The target is an archaeal single-stranded DNA binding protein, an Ssb-like OB fold domain-containing protein.

Target sequence: MKVSELKARTPVDEIELEITSKGEIRKWANEKGSGTVCNCAGKDETGEVSLSLWNEQTDQVNEGDKIKISNGYCSEFRGQIQLGTGKQGTLEVLK

Starting binder: GEEYKLGTAYYISFYDEDGFDRYMIEAVYDEDKKIFYLLELVDENGVLIKNMKIPADEIKDFIKKVRKKFGLEDYKFEVGEEDIAVPLSFFKNQ

A model of the two together, with the target as the first chain:
């Protein structure tokens, strides 16, 4: 699947991206736990998309890395498409 | 031109269990007055709360009440901040 094909509230079987930016790693919390979150941008030949990295992903992924998301999900908030793994998906750093 | 002073913008994001943005609070903090000017709380459908003044010593209780009122206790929340130049006219309209 390519960035230009992403639609809100839809599953993403498999997509490969190059990370173009990585924001500041910040802390998230709730009553059950805490961890880290980081906003990123990734691109392919068809466009660029926002994604969030969670917990151990915030240390695994760096600007310039190529990644593959499998069984991901695409969401939308305030007119912006966001890509993520959710609970069921995976993120792999390629070479 | 218009006169400005330094303030702080706060963005509080609430993420669901799958890690997607569902709610956000935008506020401006005035360090001199120690007041948070809540501009809006939004969800995917629109604005839920708008234009409130919250004393700094009440902000934690306010966030707790928002989380309870909208069922966000289990949502992950994260706070972003940014130094901004705030027009003095903004404070006169509050």
């Amino acid at each position: 699947m390519k960035v230009s094909e992403l639609k809100a509230r839809t599953p993403v079987d498999e997509i490969e991206l190059e990370i173009t930016s990585k924001g500041e790693i910040r802390k998230w919390a709730n009553e059950k736990g805490s961890g880290t979150v980081c906003n990123c941008a990734g691109k392919d030949e068809t466009g660029e998309v926002s994604l969030s990295l969670w917990n151990e992903q915030t240390d695994q992924v760096n600007e310039g890395d190529k990644i593959k998301i499998s069984n991901g999900y695409c969401s939308e908030f305030r007119g912006q498409i966001q890509l993520g793994t959710g609970k069921q998906g995976t993120l792999e750093v390629l070479k | 031109g218009e006169e400005y002073k330094l303030g702080t913008a706060y963005y509080i994001s609430f993420y669901d269990e799958d890690g997607f943005d569902r709610y956000m609070i935008e506020a401006v903090y005035d360090e001199d007055k120690k007041i948070f000017y809540l501009l809006e709380l939004v969800d995917e459908n629109g604005v839920l709360i708008k234009n409130m003044k919250i004393p700094a010593d009440e902000i934690k209780d306010f966030i707790k009440k928002v989380r309870k009122k909208f069922g966000l206790e289990d949502y992950k929340f994260e706070v972003g901040e940014e130094d901004i130049a705030v027009p003095l006219s903004f404070f006169k309209n509050q």

All structures and outcomes here are computed predictions, and none is measured in an experiment.

## Step 1: Asp74Met

Asp74Met, in a binder loop, takes computed binding down. Neither this variant nor the starting binder settles reliably on the target, so no contacts can explain the drop. The starting binder remains the working design.

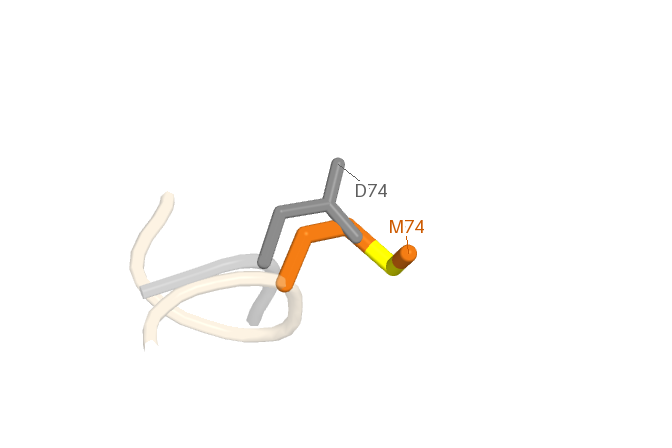
Asp74Met with the old binder laid onto the new pose, old side chain gray and new orange; target residues, blue when drawn, are too distant to appear. Only one of the repeated predictions is pictured each time, with dashes for its possible hydrogen bonds; the text counts only contacts that most of the models share.

## Step 2: Phe20Lys and Glu40Tyr

With Phe20Lys in a loop and Glu40Tyr in strand 3, computed binding goes down. One change trades a ring for a charge and the other does the reverse, but the binder's placement is still too uncertain to interpret either. Both are dropped.

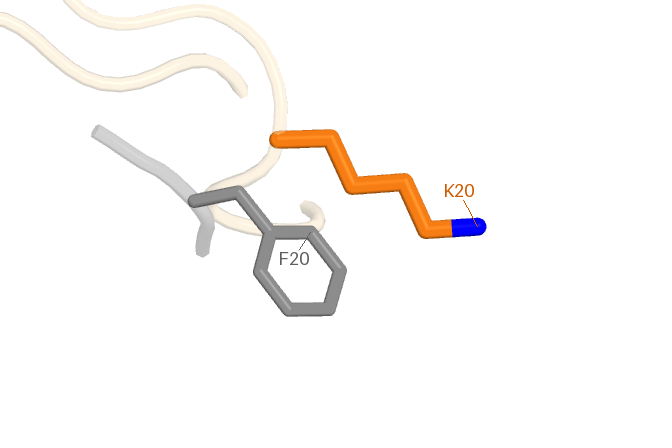
Phe20Lys, with the old binder laid onto the new pose and no target residue near enough to draw.

## Step 3: Tyr15Val and Arg67Gln

Tyr15Val in strand 1 and Arg67Gln in helix 1 together lower computed binding. There is again no dependable model of the complex to show why, and the working design is unchanged.

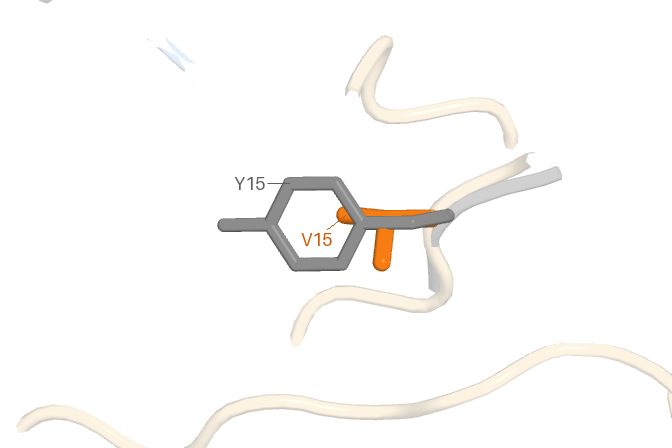
Tyr15Val, with the old binder overlaid on the new pose and no target residue in range.

## Step 4: Met24Glu and Phe77Leu

Met24Glu in strand 2 comes with Phe77Leu in strand 5, and computed binding goes up. The binder now takes a well-defined position. Its Glu24 lies against target Phe77 and forms a salt bridge with target Arg78, while its Leu77 makes a backbone-to-backbone hydrogen bond with target Ala29.

Glutamate plausibly suits this spot because its methylene groups can meet the ring while its carboxylate pairs with arginine. Leucine may let the two backbones approach more comfortably than phenylalanine does. Their contributions cannot be separated, and both enter the working design.

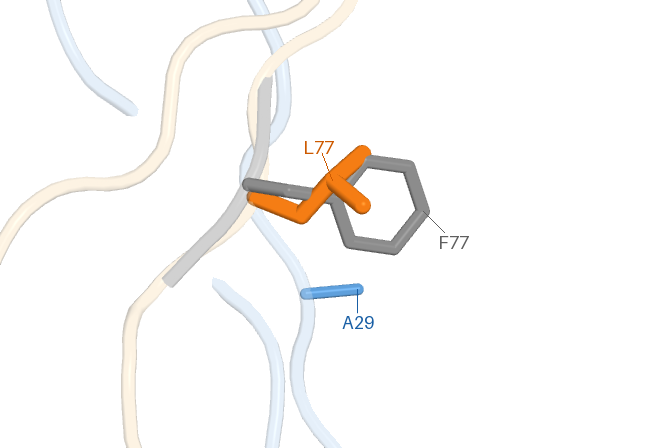
The binder's Phe77Leu change beside target Ala29.

## Step 5: Phe20Thr and Glu78Asp

Pairing Phe20Thr in the loop with Glu78Asp in strand 5 sends computed binding sharply down. In the working design, binder Phe20 rests on target Tyr73, Ser75 and Gly84, and binder Glu78 lies against target Arg26 and Val37, forming a salt bridge with the arginine. The variant has no reliable placement. Threonine may cover too little of the first patch, or aspartate may fall short of the second. Neither is kept.

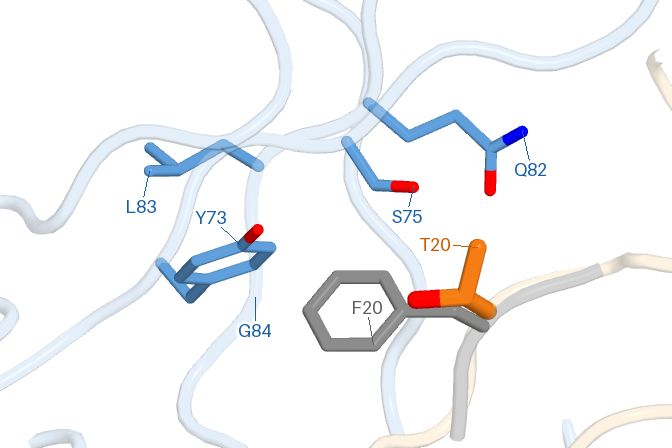
Phe20Thr laid onto the earlier pose, near target Tyr73, Ser75 and Gly84.

## Step 6: Asp21Ile and Asp43Asn

Asp21Ile in the loop and Asp43Asn in strand 3 raise computed binding. Binder residue 21 sits against target Phe77 before and after, and binder residue 43 only grazes that ring in either form. A hydrogen bond from binder Arg22 to target Ser75 is lost.

Removing two carboxylates near an aromatic ring may reduce the cost of shedding water, but the contacts do not show which change matters. Both are carried forward.

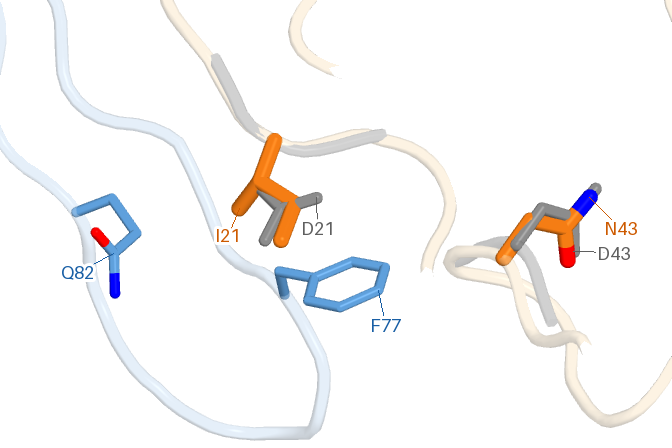
Asp21Ile and Asp43Asn with target Phe77 and Gln82.

## Step 7: Phe20Leu and Glu78Phe

After Phe20Leu and Glu78Phe, computed binding falls steeply. The binder no longer docks in a trustworthy way, so its contacts around target Tyr73 and Arg26 cannot be followed. Leucine lacks the flat face of binder Phe20, and a ring at binder position 78 may be too bulky. Either could be responsible, and the working design stands.

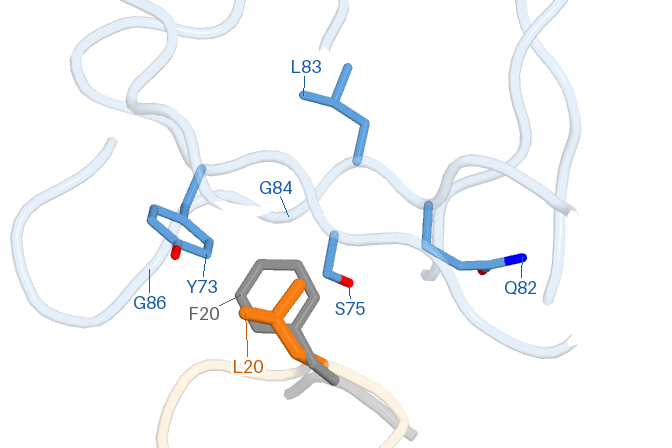
Phe20Leu among target residues including Tyr73, Ser75 and Gly84.

## Step 8: Arg67His and Leu77Phe

Arg67His in helix 1, combined with the reversal Leu77Phe, brings computed binding down. Binder Arg67 brushes target Ala29 and Asn30, whereas histidine makes no consistent contact. Binder Phe77 keeps the backbone bond to target Ala29 and also presses against that residue.

Elsewhere, binder Phe20 and Ile21 gain contacts with target Gln82 and binder Arg22 regains its bond to target Ser75, but binder Glu78 loses its packing and salt bridge with target Arg26. This suggests a shift in seating at the expense of strand 5, which either change could cause. Both are discarded.

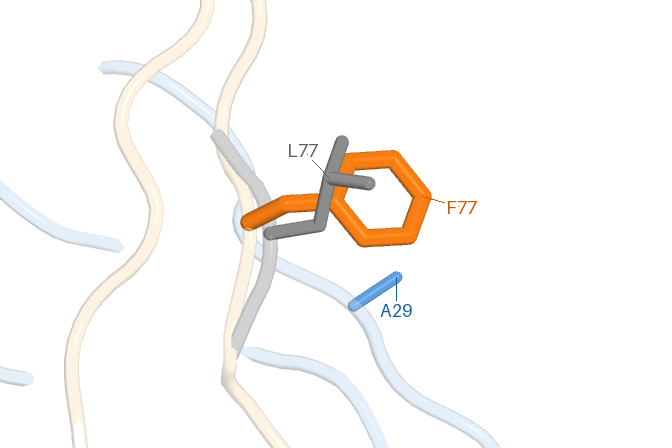
Leu77Phe next to target Ala29.

## Step 9: Phe20Glu and Gly80Glu

Phe20Glu in the loop and Gly80Glu in strand 5 leave computed binding about level, although the binder sits differently. Its Glu20 has no stable partner, giving up the phenylalanine's contacts with target Tyr73, Ser75 and Gly84. Binder residue 80, formerly just within reach of target Arg26, forms a salt bridge with target Arg9.

Because the arrangement differs, this does not show that the original site accepts glutamate at position 20. Neither change is adopted.

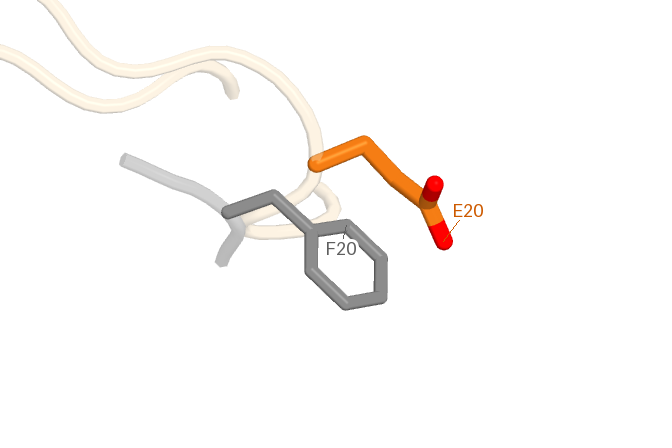
Phe20Glu, with the old binder laid onto the new pose and no target residue close enough to show.

## Step 10: Glu78Val

With Glu78Val alone, computed binding rises. The valine in strand 5 gives up the salt bridge to target Arg26, but still lies against Arg26 and Val37 and adds target Trp28. This patch appears to reward compact nonpolar contact more than charge pairing, and valine's preference for strands may help too. Val78 joins the working design.

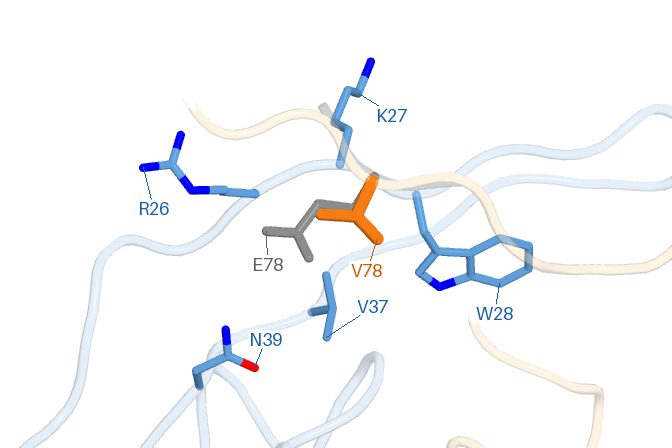
Glu78Val with target residues including Arg26, Trp28 and Val37.

## Step 11: Leu77Tyr

Leu77Tyr, in strand 5, moves computed binding down. Tyrosine retains the backbone hydrogen bond to target Ala29 and adds packing there, as phenylalanine does in step 8. Here the change is isolated, so the case against a ring is firmer: its bulk may disturb the fit between the strands despite the added contact. Leu77 stays.

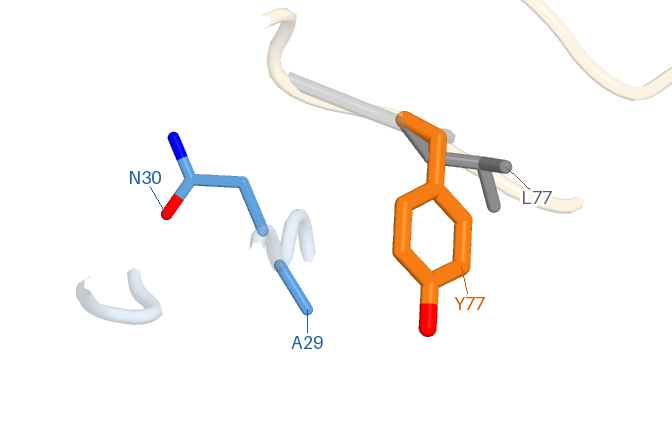
Leu77Tyr beside target Ala29 and Asn30.

## Step 12: Lys76Ile

Lys76Ile, also in strand 5, causes a large drop in computed binding. Both side chains lie against target Trp28 and Trp54, but the neighbours suffer. Binder Asp74 and Leu77 lose their backbone hydrogen bonds to target Asn30 and Ala29 respectively, and binder Val78 parts from target Trp28.

Isoleucine branches right next to the backbone, and that bulk may wedge the strand away from the target. The working design keeps Lys76.

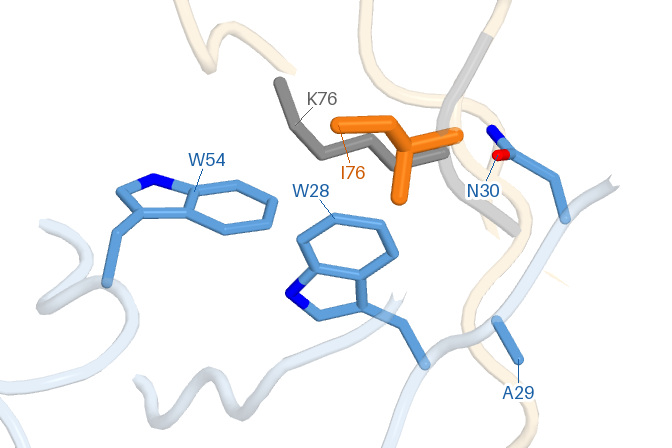
Lys76Ile with target Trp28, Ala29, Asn30 and Trp54.

## Step 13: Arg22Val and Glu24Tyr

When strand 2 takes Arg22Val and Glu24Tyr, computed binding declines. Binder Tyr24 still meets target Phe77 but cannot form the salt bridge to target Arg78. Binder residue 22 keeps a faint contact with target Phe77 and loses one with Ser75, while binder Phe20 gains target Gln82.

The missing salt bridge is a plausible cause, though the paired changes leave that unproven. Neither is retained.

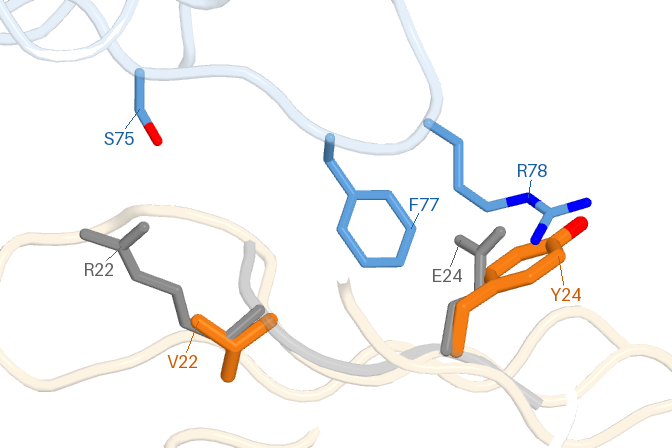
Glu24Tyr and Arg22Val near target Ser75, Phe77 and Arg78.

## Step 14: Val42Trp and Glu81Tyr

Val42Trp in strand 3 and Glu81Tyr in strand 5 make little difference to computed binding. Binder Val42 touches target Phe77 and Arg78, whereas the larger tryptophan touches only Arg78. Binder residue 81 stays at the fringe of target Arg26. The added rings seem to find no useful new surface, and the working design goes on without them.

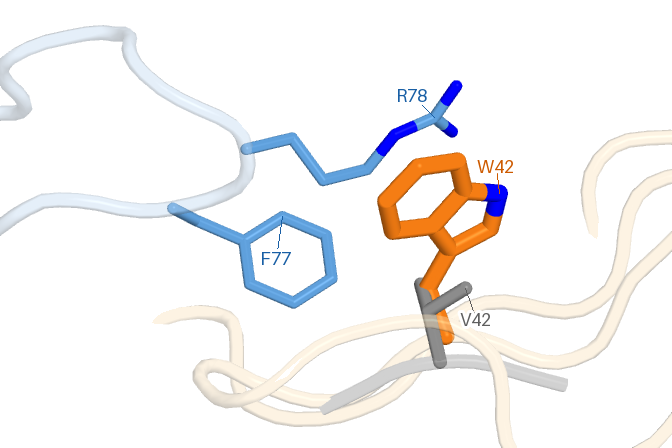
Val42Trp with target Phe77 and Arg78.

## Step 15: Ile21Glu

With Ile21Glu in the loop, computed binding holds roughly steady. Glutamate rests against target Phe77 as isoleucine does, presumably through its methylene groups. A negative charge is therefore tolerated, which argues against explaining step 6 simply by charge removal at position 21. Ile21 remains.

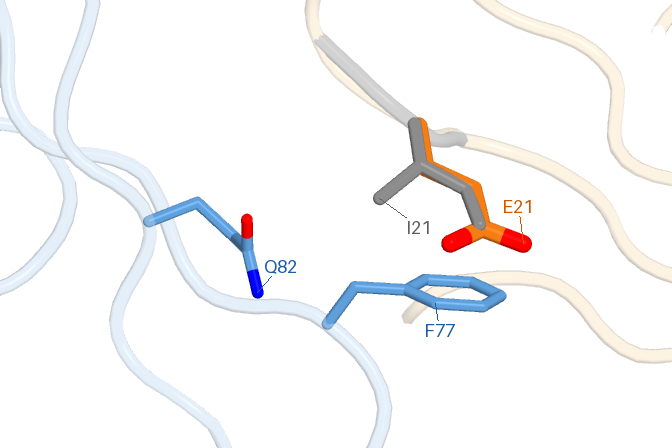
Ile21Glu beside target Phe77 and Gln82.

## Step 16: Lys76Ala

Lys76Ala leaves computed binding essentially where it is. Alanine still touches target Trp28 and Trp54, and the nearby backbone bonds survive. Binder Asp18 switches from packing against target Lys87 to hydrogen bonding with its backbone.

Lysine's length and charge thus look dispensable, supporting the idea that isoleucine's shape is the trouble in step 12. With no gain, Lys76 is retained.

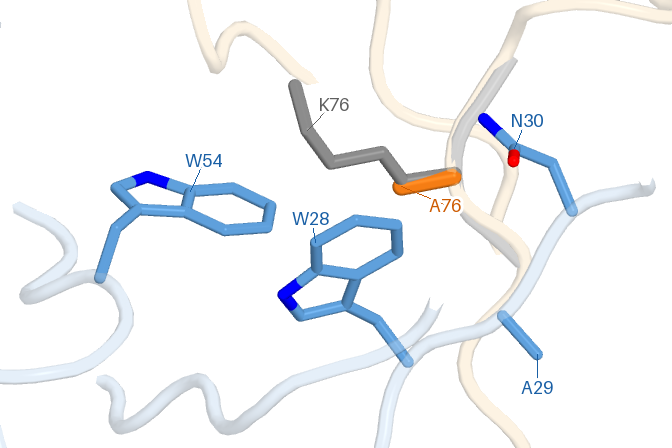
Lys76Ala with target Trp28, Ala29, Asn30 and Trp54.

## Step 17: Tyr15Leu

Tyr15Leu, in strand 1, drives computed binding far down. Binder Tyr15 hydrogen bonds to target Asn39 and leans on target Trp54, and with leucine the binder's position becomes uncertain. Leucine has neither the ring nor the hydroxyl, suggesting that tyrosine helps anchor the complex. The change is rejected.

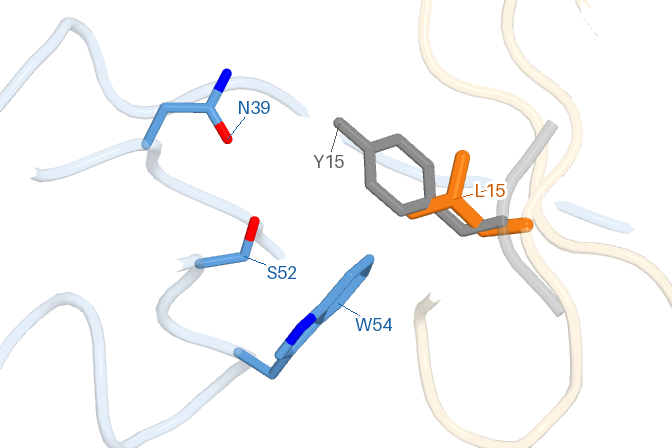
Tyr15Leu near target Asn39, Ser52 and Trp54.

## Step 18: Tyr15Ile

Under Tyr15Ile, computed binding also drops heavily. Isoleucine stays in contact with target Trp54 but loses the hydrogen bond to target Asn39, and a regained bond from binder Arg22 to target Ser75 does not compensate. Aliphatic contact seems insufficient here, though neither replacement separates the value of the ring from that of the hydroxyl. Tyr15 is kept.

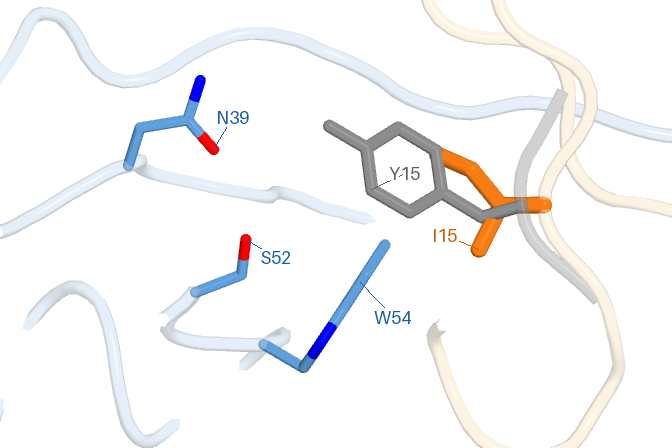
Tyr15Ile near target Asn39, Ser52 and Trp54.

## The resulting design

The best design is the one from step 10, carrying Asp21Ile, Met24Glu, Asp43Asn, Phe77Leu and Glu78Val. Its computed binding is far above that of the start, and its interface is predicted with confidence.

Final binder: GEEYKLGTAYYISFYDEDGFIRYEIEAVYDEDKKIFYLLELVNENGVLIKNMKIPADEIKDFIKKVRKKFGLEDYKLVVGEEDIAVPLSFFKNQ

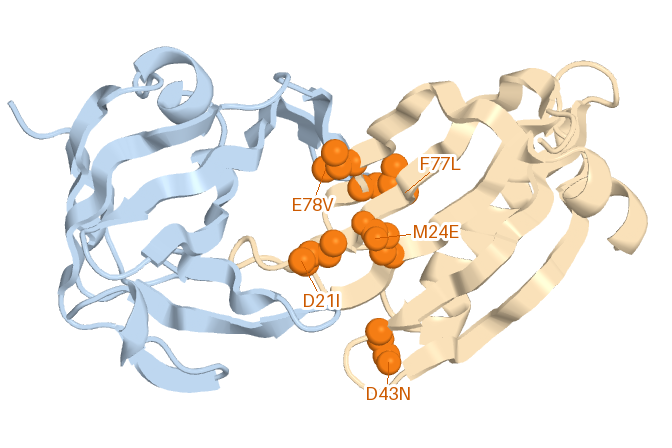
The final complex, with the target pale blue, the binder pale orange and side chains that differ from the start as orange spheres.

## What this target wants

The predictions favor a binder whose strand 5 lies close along target Arg26 to Asn30, held by backbone hydrogen bonds from binder Leu77 and the nearby loop residue Asp74. Binder position 76 accepts lysine or alanine against target Trp28 and Trp54, position 77 prefers leucine to a ring, and position 78 does best with a compact, nonpolar valine.

They also favor tyrosine at binder position 15, serving both target Asn39 and Trp54. Binder Phe20 is worth keeping over target Tyr73, Ser75 and Gly84, although it is never changed alone. Around target Phe77, binder Ile21, Glu24 and Val42 supply packing, with some latitude at 21 and 42, while binder Glu24, Glu26 and Glu40 offer acidic partners to target Arg78.

The clearest things to avoid, by these predictions, are aliphatic replacements for binder Tyr15, isoleucine at 76 and aromatic bulk at 77. Paired changes also caution against removing the acid at 24 or placing aspartate or phenylalanine at 78.